The target is a DUF3800 domain-containing protein from the Terrabacteria group.

Target sequence: MKVMYLDESGDHNLEKIDPHQPVFVLGGIIVDRAYARTVLRHRVREFKHEFLGSPDIVLHTNDIIRARNGFEQLKDSAFREAFYEGINAMMRELEYQVVACVINKRRLVDKYGRNAEDPYHYGLHVLIERFCKQ

Starting minibinder sequence: EPRKDYHLSVRYGPSLDEDDPDYREVNVLLPNVTFEEMVRAMKDGIRDALDAGAEVILVTATPLPQ

Folding the sequences together gives this model.
Amino acid sequence: MKVMYLDESGDHNLEKIDPHQPVFVLGGIIVDRAYARTVLRHRVREFKHEFLGSPDIVLHTNDIIRARNGFEQLKDSAFREAFYEGINAMMRELEYQVVACVINKRRLVDKYGRNAEDPYHYGLHVLIERFCKQ
Amino acid sequence: EPRKDYHLSVRYGPSLDEDDPDYREVNVLLPNVTFEEMVRAMKDGIRDALDAGAEVILVTATPLPQ
């Protein structure tokens, strides 16, 4: 039995197309459920304890990227380098399938106009359909 | 620095309907790569699909048994 963990990047509102961010990305990982509950959970909690001082801190991608809302230590370049290397090491050690749905926001609006489906819901539908076929 | 084999799949087009004549699928074996090299290959595949005019892209990277 598999579990899918998802996180979004970019703006999902088509009416606010940012020329510097022309795509919407919904990304995630697919893992075995027993593995997620045991090995993966334990390893992620160890990482959070080591770098953030608590295994219970939620890893908010946008706050990490912007070094805000409890992630201010990432403004220090030495800490940031070590933190991202810790993430990379963890990602290399764990076992998962990577999935991503990328939607061209400009082309979607050009083709469908104001009737265009919300890119988050469209991307989610794509990923759920693929996940269920596995 | 660990290295793995991955199967990389990039599916793209006006939709992900496999019967659409403009649907494309690229399958690549990435032998003996680091995680960073695998991520680079994913990004390159996405960029190539966007450059080809894709409206929607589905990328998967699956580790293969060693």

All structures and binding outcomes here are computed predictions, untested by experiment.

## Step 1: Position 14

Does the p.Pro14Trp variant lose affinity for the target? No, predicted affinity is preserved.

In this binder loop, proline only grazes the target's Lys111 and Tyr122, whereas tryptophan lies against Arg107 and Lys111. Aromatic rings can suit such long, charged side chains, but this one brings no clear gain, so the starting design remains the baseline.

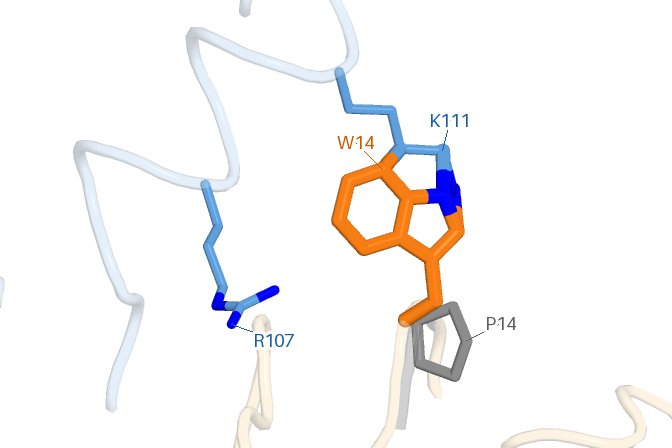
The p.Pro14Trp swap, with the old side chain in gray, the new one in orange, and target Arg107 and Lys111 in blue. Here and below, any dashes link polar atoms that lie close in one sampled model; some don't hold up in repeat predictions, and the text doesn't count them.

## Step 2: Position 59

Is p.Val59Thr affinity-enhancing, affinity-reducing or neutral? It is predicted to be neutral.

Both residues hydrogen-bond from the binder's third strand to target Ala100, backbone to backbone, and threonine also rests against that alanine. Their similar branched shapes probably make them interchangeable. Val59 stays.

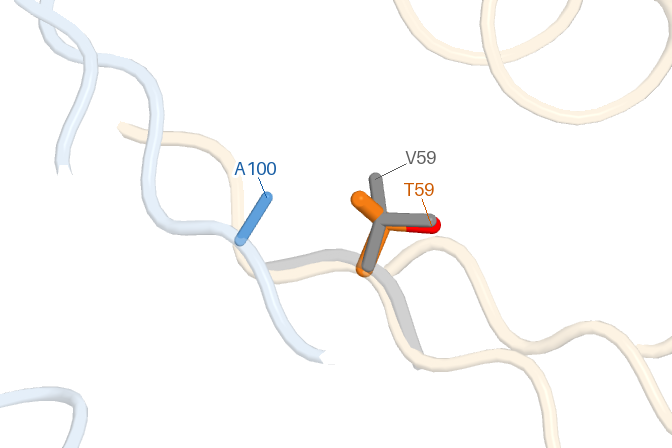
The p.Val59Thr swap beside target Ala100.

## Step 3: Position 50

What consequence does p.Leu50Ile have for binding? Essentially none is predicted.

Leucine, in the binder's first helix, touches target Val23, while isoleucine finds no lasting partner. Elsewhere, binder Pro14 gains a backbone hydrogen bond to target Lys111, which may offset the loss. Leu50 stays.

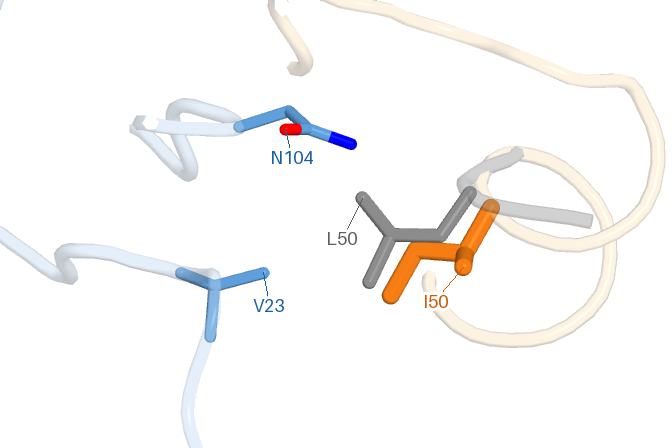
The p.Leu50Ile swap with target Val23 and Asn104.

## Step 4: Position 57

Is p.Ile57Phe a favourable change for binding? No, it is predicted to be strongly unfavourable.

Like isoleucine, phenylalanine in the third strand pairs with the backbone of target Val102 and leans against that residue. However, binder Ile46 loses its own contact with Val102, suggesting that the bulky ring crowds the helix away. Ile57 stays.

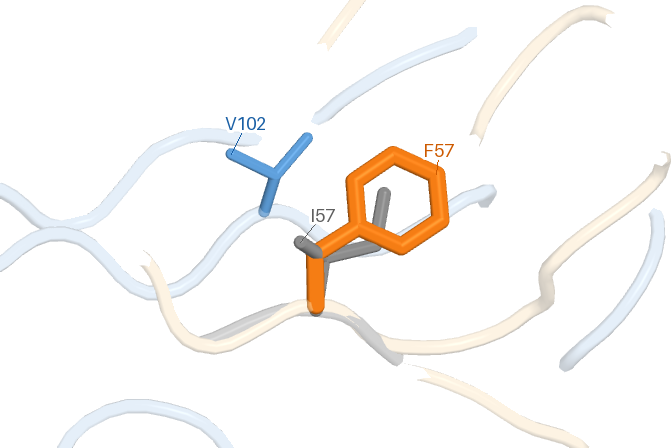
The p.Ile57Phe swap beside target Val102.

## Step 5: Position 58

Does p.Leu58Asn tend to improve or spoil binding? In the prediction, it seems to do neither.

This third-strand leucine rests against target Val126 and Arg130. Asparagine keeps the Val126 contact and hydrogen-bonds to the backbone of target Ala100, while binder Thr60 picks up target Gln97. These gains may balance the lost Arg130 contact. Leu58 stays.

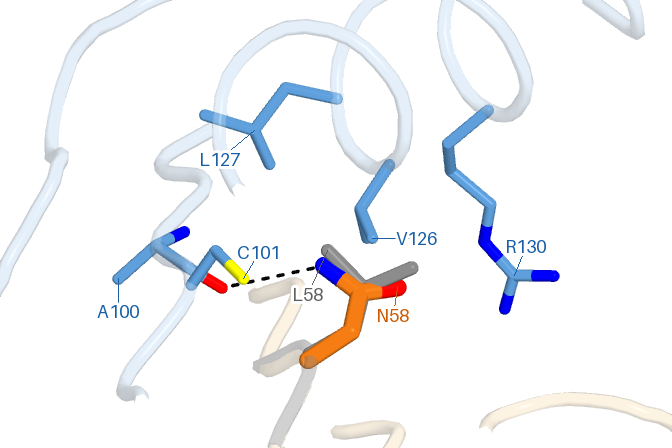
The p.Leu58Asn swap among target Ala100, Val126 and Arg130.

## Step 6: Position 36

Compared with the baseline, does p.Glu36Asp improve binding? No, predicted binding is on a par.

Glutamate in the first helix forms a salt bridge with target Arg92, but the shorter aspartate makes no consistent contact. That bridge apparently contributes little here. Glu36 stays.

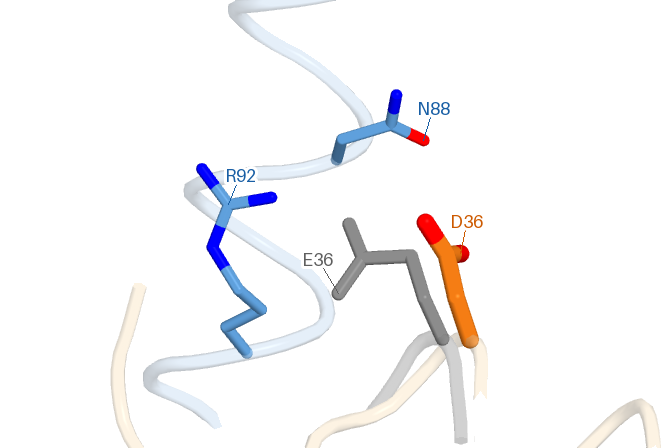
The p.Glu36Asp swap with target Asn88 and Arg92.

## Step 7: Position 11

Does the p.Arg11Glu variant lose affinity? No, computed affinity holds steady.

Arginine in the binder's first strand sits near another positive charge, target Arg130, and glutamate turns that pairing into a salt bridge. Binder Leu16 gains a backbone hydrogen bond to Arg130, but both it and binder Leu58 lose touch with target Val126, perhaps cancelling the benefit. Arg11 stays.

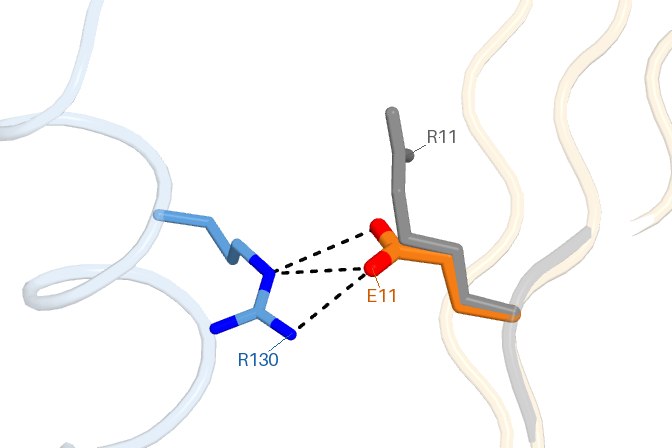
The p.Arg11Glu swap beside target Arg130.

## Step 8: Position 35

Would you class p.Phe35Tyr as affinity-enhancing, affinity-reducing or neutral? The prediction is neutral.

With a hydroxyl added, this first-helix ring shifts its contact from target Arg92 to neighbouring Met91. Either partner appears to serve an aromatic side chain about equally well. Phe35 stays.

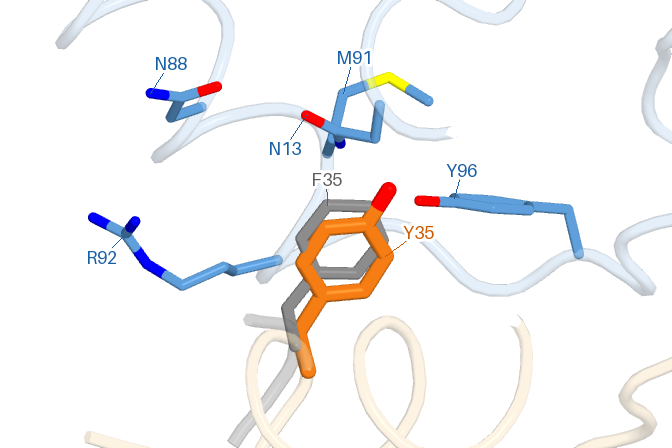
The p.Phe35Tyr swap near target Met91, Arg92 and Tyr96.

## Step 9: Position 11

What does p.Arg11Lys do to binding? Modelled binding is essentially unchanged.

Lysine keeps a positive charge near target Arg130 but no longer lies against it. Binder Arg47 and Thr60 gain contacts with target Ile17 and Gln97, respectively. With arginine, glutamate and lysine faring alike, charge here seems to matter little. Arg11 stays.

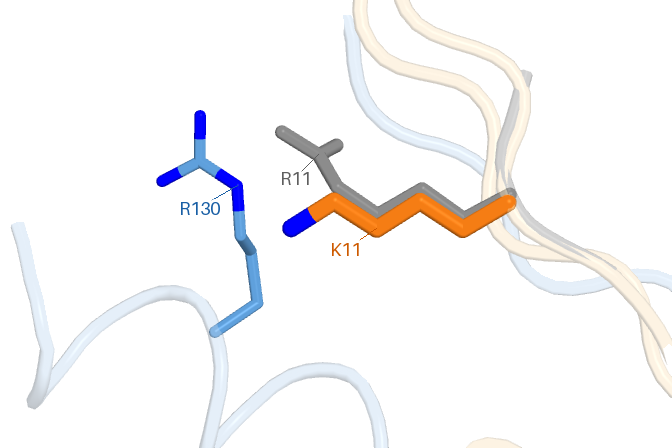
The p.Arg11Lys swap beside target Arg130.

## Step 10: Position 55

Is p.Glu55Leu a favourable change for binding? Yes, it is predicted to be favourable.

This third-strand glutamate pairs with the backbone of target Asn104, touches Arg107 and forms a salt bridge with Lys111. Leucine keeps the backbone pairing and nestles against target Arg107, Leu108 and Lys111. The hydrocarbon stems of arginine and lysine, together with Leu108, probably offer a nonpolar patch.

Elsewhere, binder Pro14 gains a backbone hydrogen bond to target Lys111, binder Phe35 and Glu36 let go of target Arg92, and Glu36 meets target Asn88. Leu55 enters the baseline.

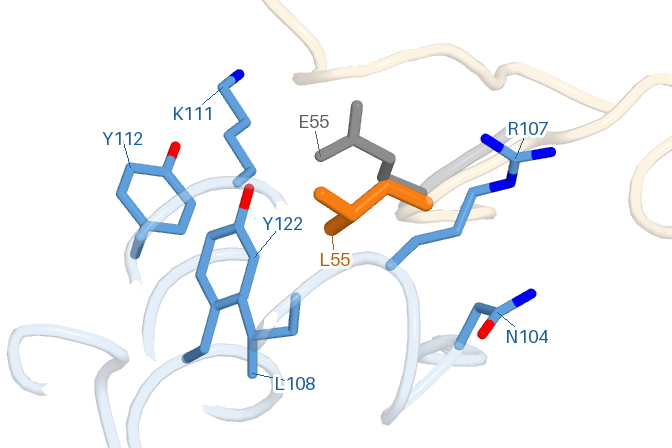
The p.Glu55Leu swap among target Asn104, Arg107, Leu108 and Lys111.

## Step 11: Position 54

Does p.Ala54Leu tend to improve or spoil binding? It is predicted to spoil it badly.

Either residue in this binder loop only brushes target Asn104 and Arg107. Farther away, binder Glu1, Phe35 and Glu36 gain contacts with target Arg92, while Phe35 leaves target Tyr96 and Glu36 leaves target Asn88. These shifts do not explain so large a drop. Ala54 stays.

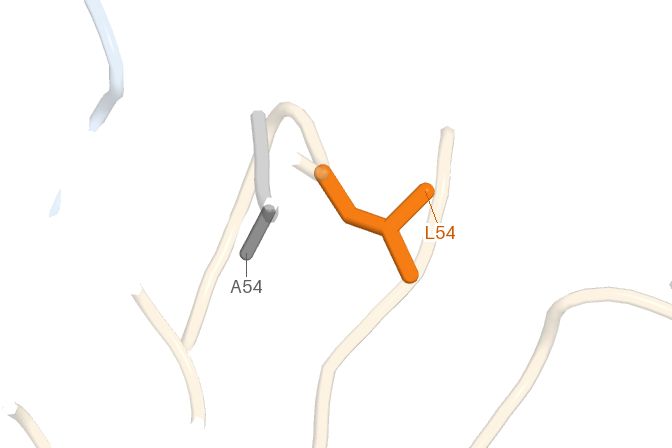
The p.Ala54Leu swap, with no target residue near enough to draw.

## Step 12: Position 57

Does the p.Ile57Val version bind better than the baseline? No, predicted binding is comparable.

Valine keeps the backbone pairing with target Val102 but loses the side-chain contact, and binder Leu50 now touches Val102, possibly compensating. Binder Glu1 meets target Arg92, and Glu36 switches there from target Asn88. Position 57 seems to tolerate a smaller side chain much better than an aromatic ring. Ile57 stays.

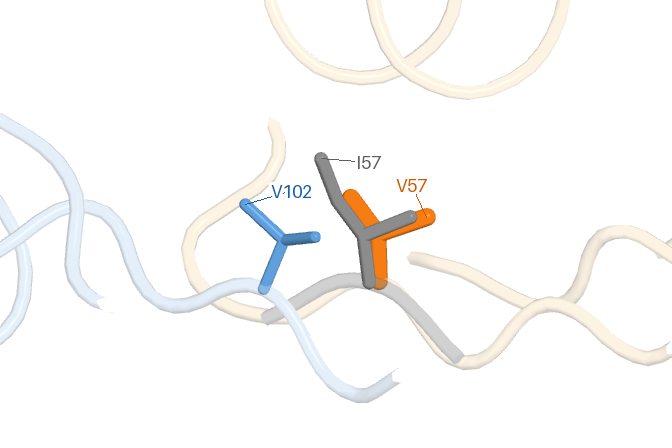
The p.Ile57Val swap beside target Val102.

## Step 13: Position 36

With Leu55 in place, does p.Glu36Asp cost affinity? No, affinity is expected to be preserved.

In this baseline, glutamate touches and hydrogen-bonds to target Asn88, whereas aspartate forms a salt bridge with target Arg92. Binder Phe35 moves from target Met91 to Arg92, and binder Pro2 loses its Arg92 contact. These arrangements appear roughly equivalent. Glu36 stays.

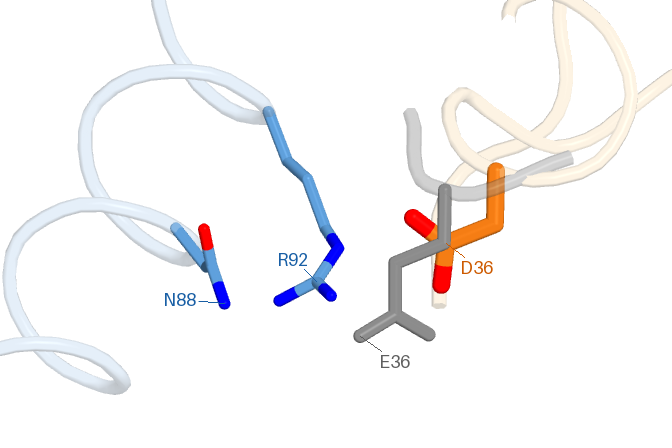
The p.Glu36Asp swap near target Asn88 and Arg92.

## Step 14: Position 42

Is p.Met42Ile affinity-enhancing, affinity-reducing or neutral? It is predicted to enhance affinity.

Both side chains reach from the first helix to target Val98, but the branched, less flexible isoleucine may fit more snugly. Binder Glu1 and Phe35 also gain contacts with target Arg92, including a salt bridge from Glu1, while Phe35 leaves target Tyr96 and binder Glu36 leaves target Asn88. The benefit could therefore be partly indirect. Ile42 joins Leu55 in the baseline.

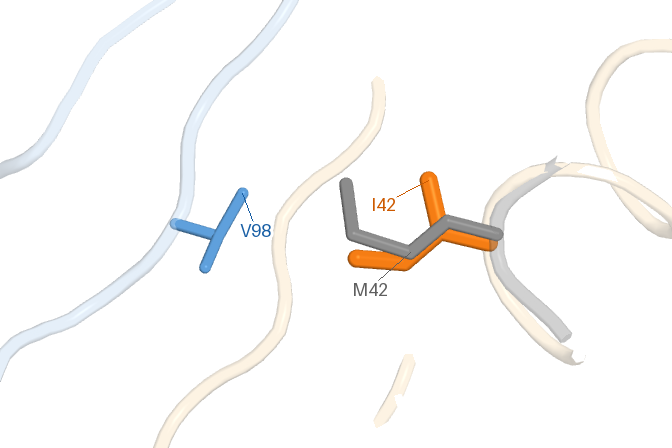
The p.Met42Ile swap beside target Val98.

## Step 15: Position 1

What consequence does p.Glu1Asp have for binding? Computed binding stays about the same.

At the binder's N-terminus, glutamate lies along target Arg92 and forms a salt bridge with it. Aspartate keeps only the bridge, so the extra length seems dispensable. Glu1 stays.

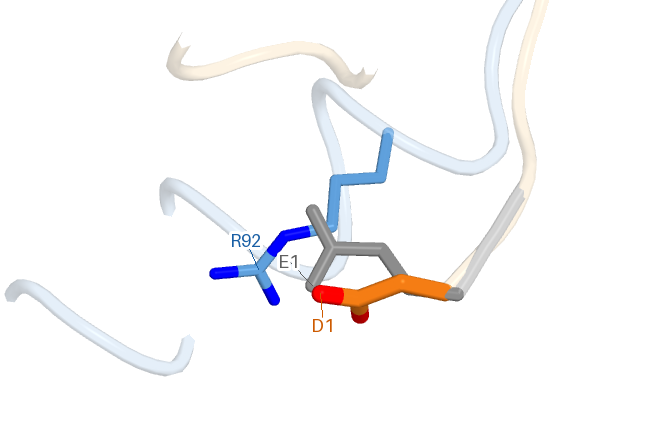
The p.Glu1Asp swap beside target Arg92.

## Step 16: Position 55

With Ile42 in place, is p.Leu55Glu favourable for binding? No, it is predicted to be unfavourable.

Glutamate retains the contacts with target Asn104 and Arg107 and restores the salt bridge to Lys111. It gives up leucine's close fit against target Leu108 and Lys111, and binder Pro14 loses its hydrogen bond to Lys111. This again suggests that nonpolar contact outweighs charge pairing here. Leu55 stays.

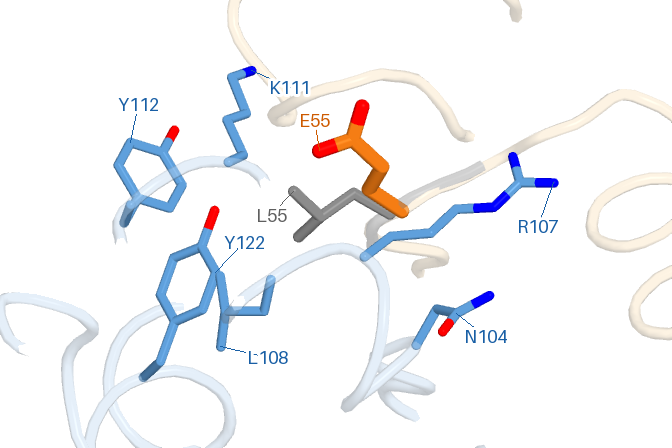
The p.Leu55Glu swap among target Asn104, Arg107, Leu108 and Lys111.

## What the predictions favour

The best design carries p.Met42Ile and p.Glu55Leu. Its interface is modelled with confidence, and its predicted binding is far better than the starting design's.

Final sequence: EPRKDYHLSVRYGPSLDEDDPDYREVNVLLPNVTFEEMVRAIKDGIRDALDAGALVILVTATPLPQ

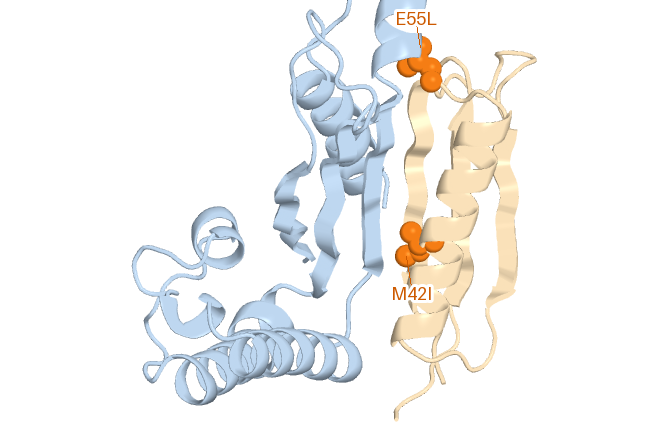
The final complex, with the target in pale blue, the binder in pale orange, and the changed side chains, Ile42 and Leu55, as orange spheres.

The predictions favour a binder built around strand pairing, with the backbones of positions 55, 57, 59 and 61 bonded to target Asn104, Val102, Ala100 and Val98. Along that strand, they prefer nonpolar leucine at 55, against target Arg107, Leu108 and Lys111, and a compact, branched isoleucine or valine at 57. The binder's first helix adds hydrophobic cover, with isoleucine preferred to methionine at 42, over target Val98, and Ile46 over target Val102.

Binder positions 1, 11, 14, 35, 36, 50, 58 and 59 tolerate the swaps tried, and a salt bridge to target Arg92 or Arg130 is no guarantee of a predicted gain. The predictions argue against glutamate at binder position 55 and, most strongly, against the added bulk of phenylalanine at 57 or leucine at 54.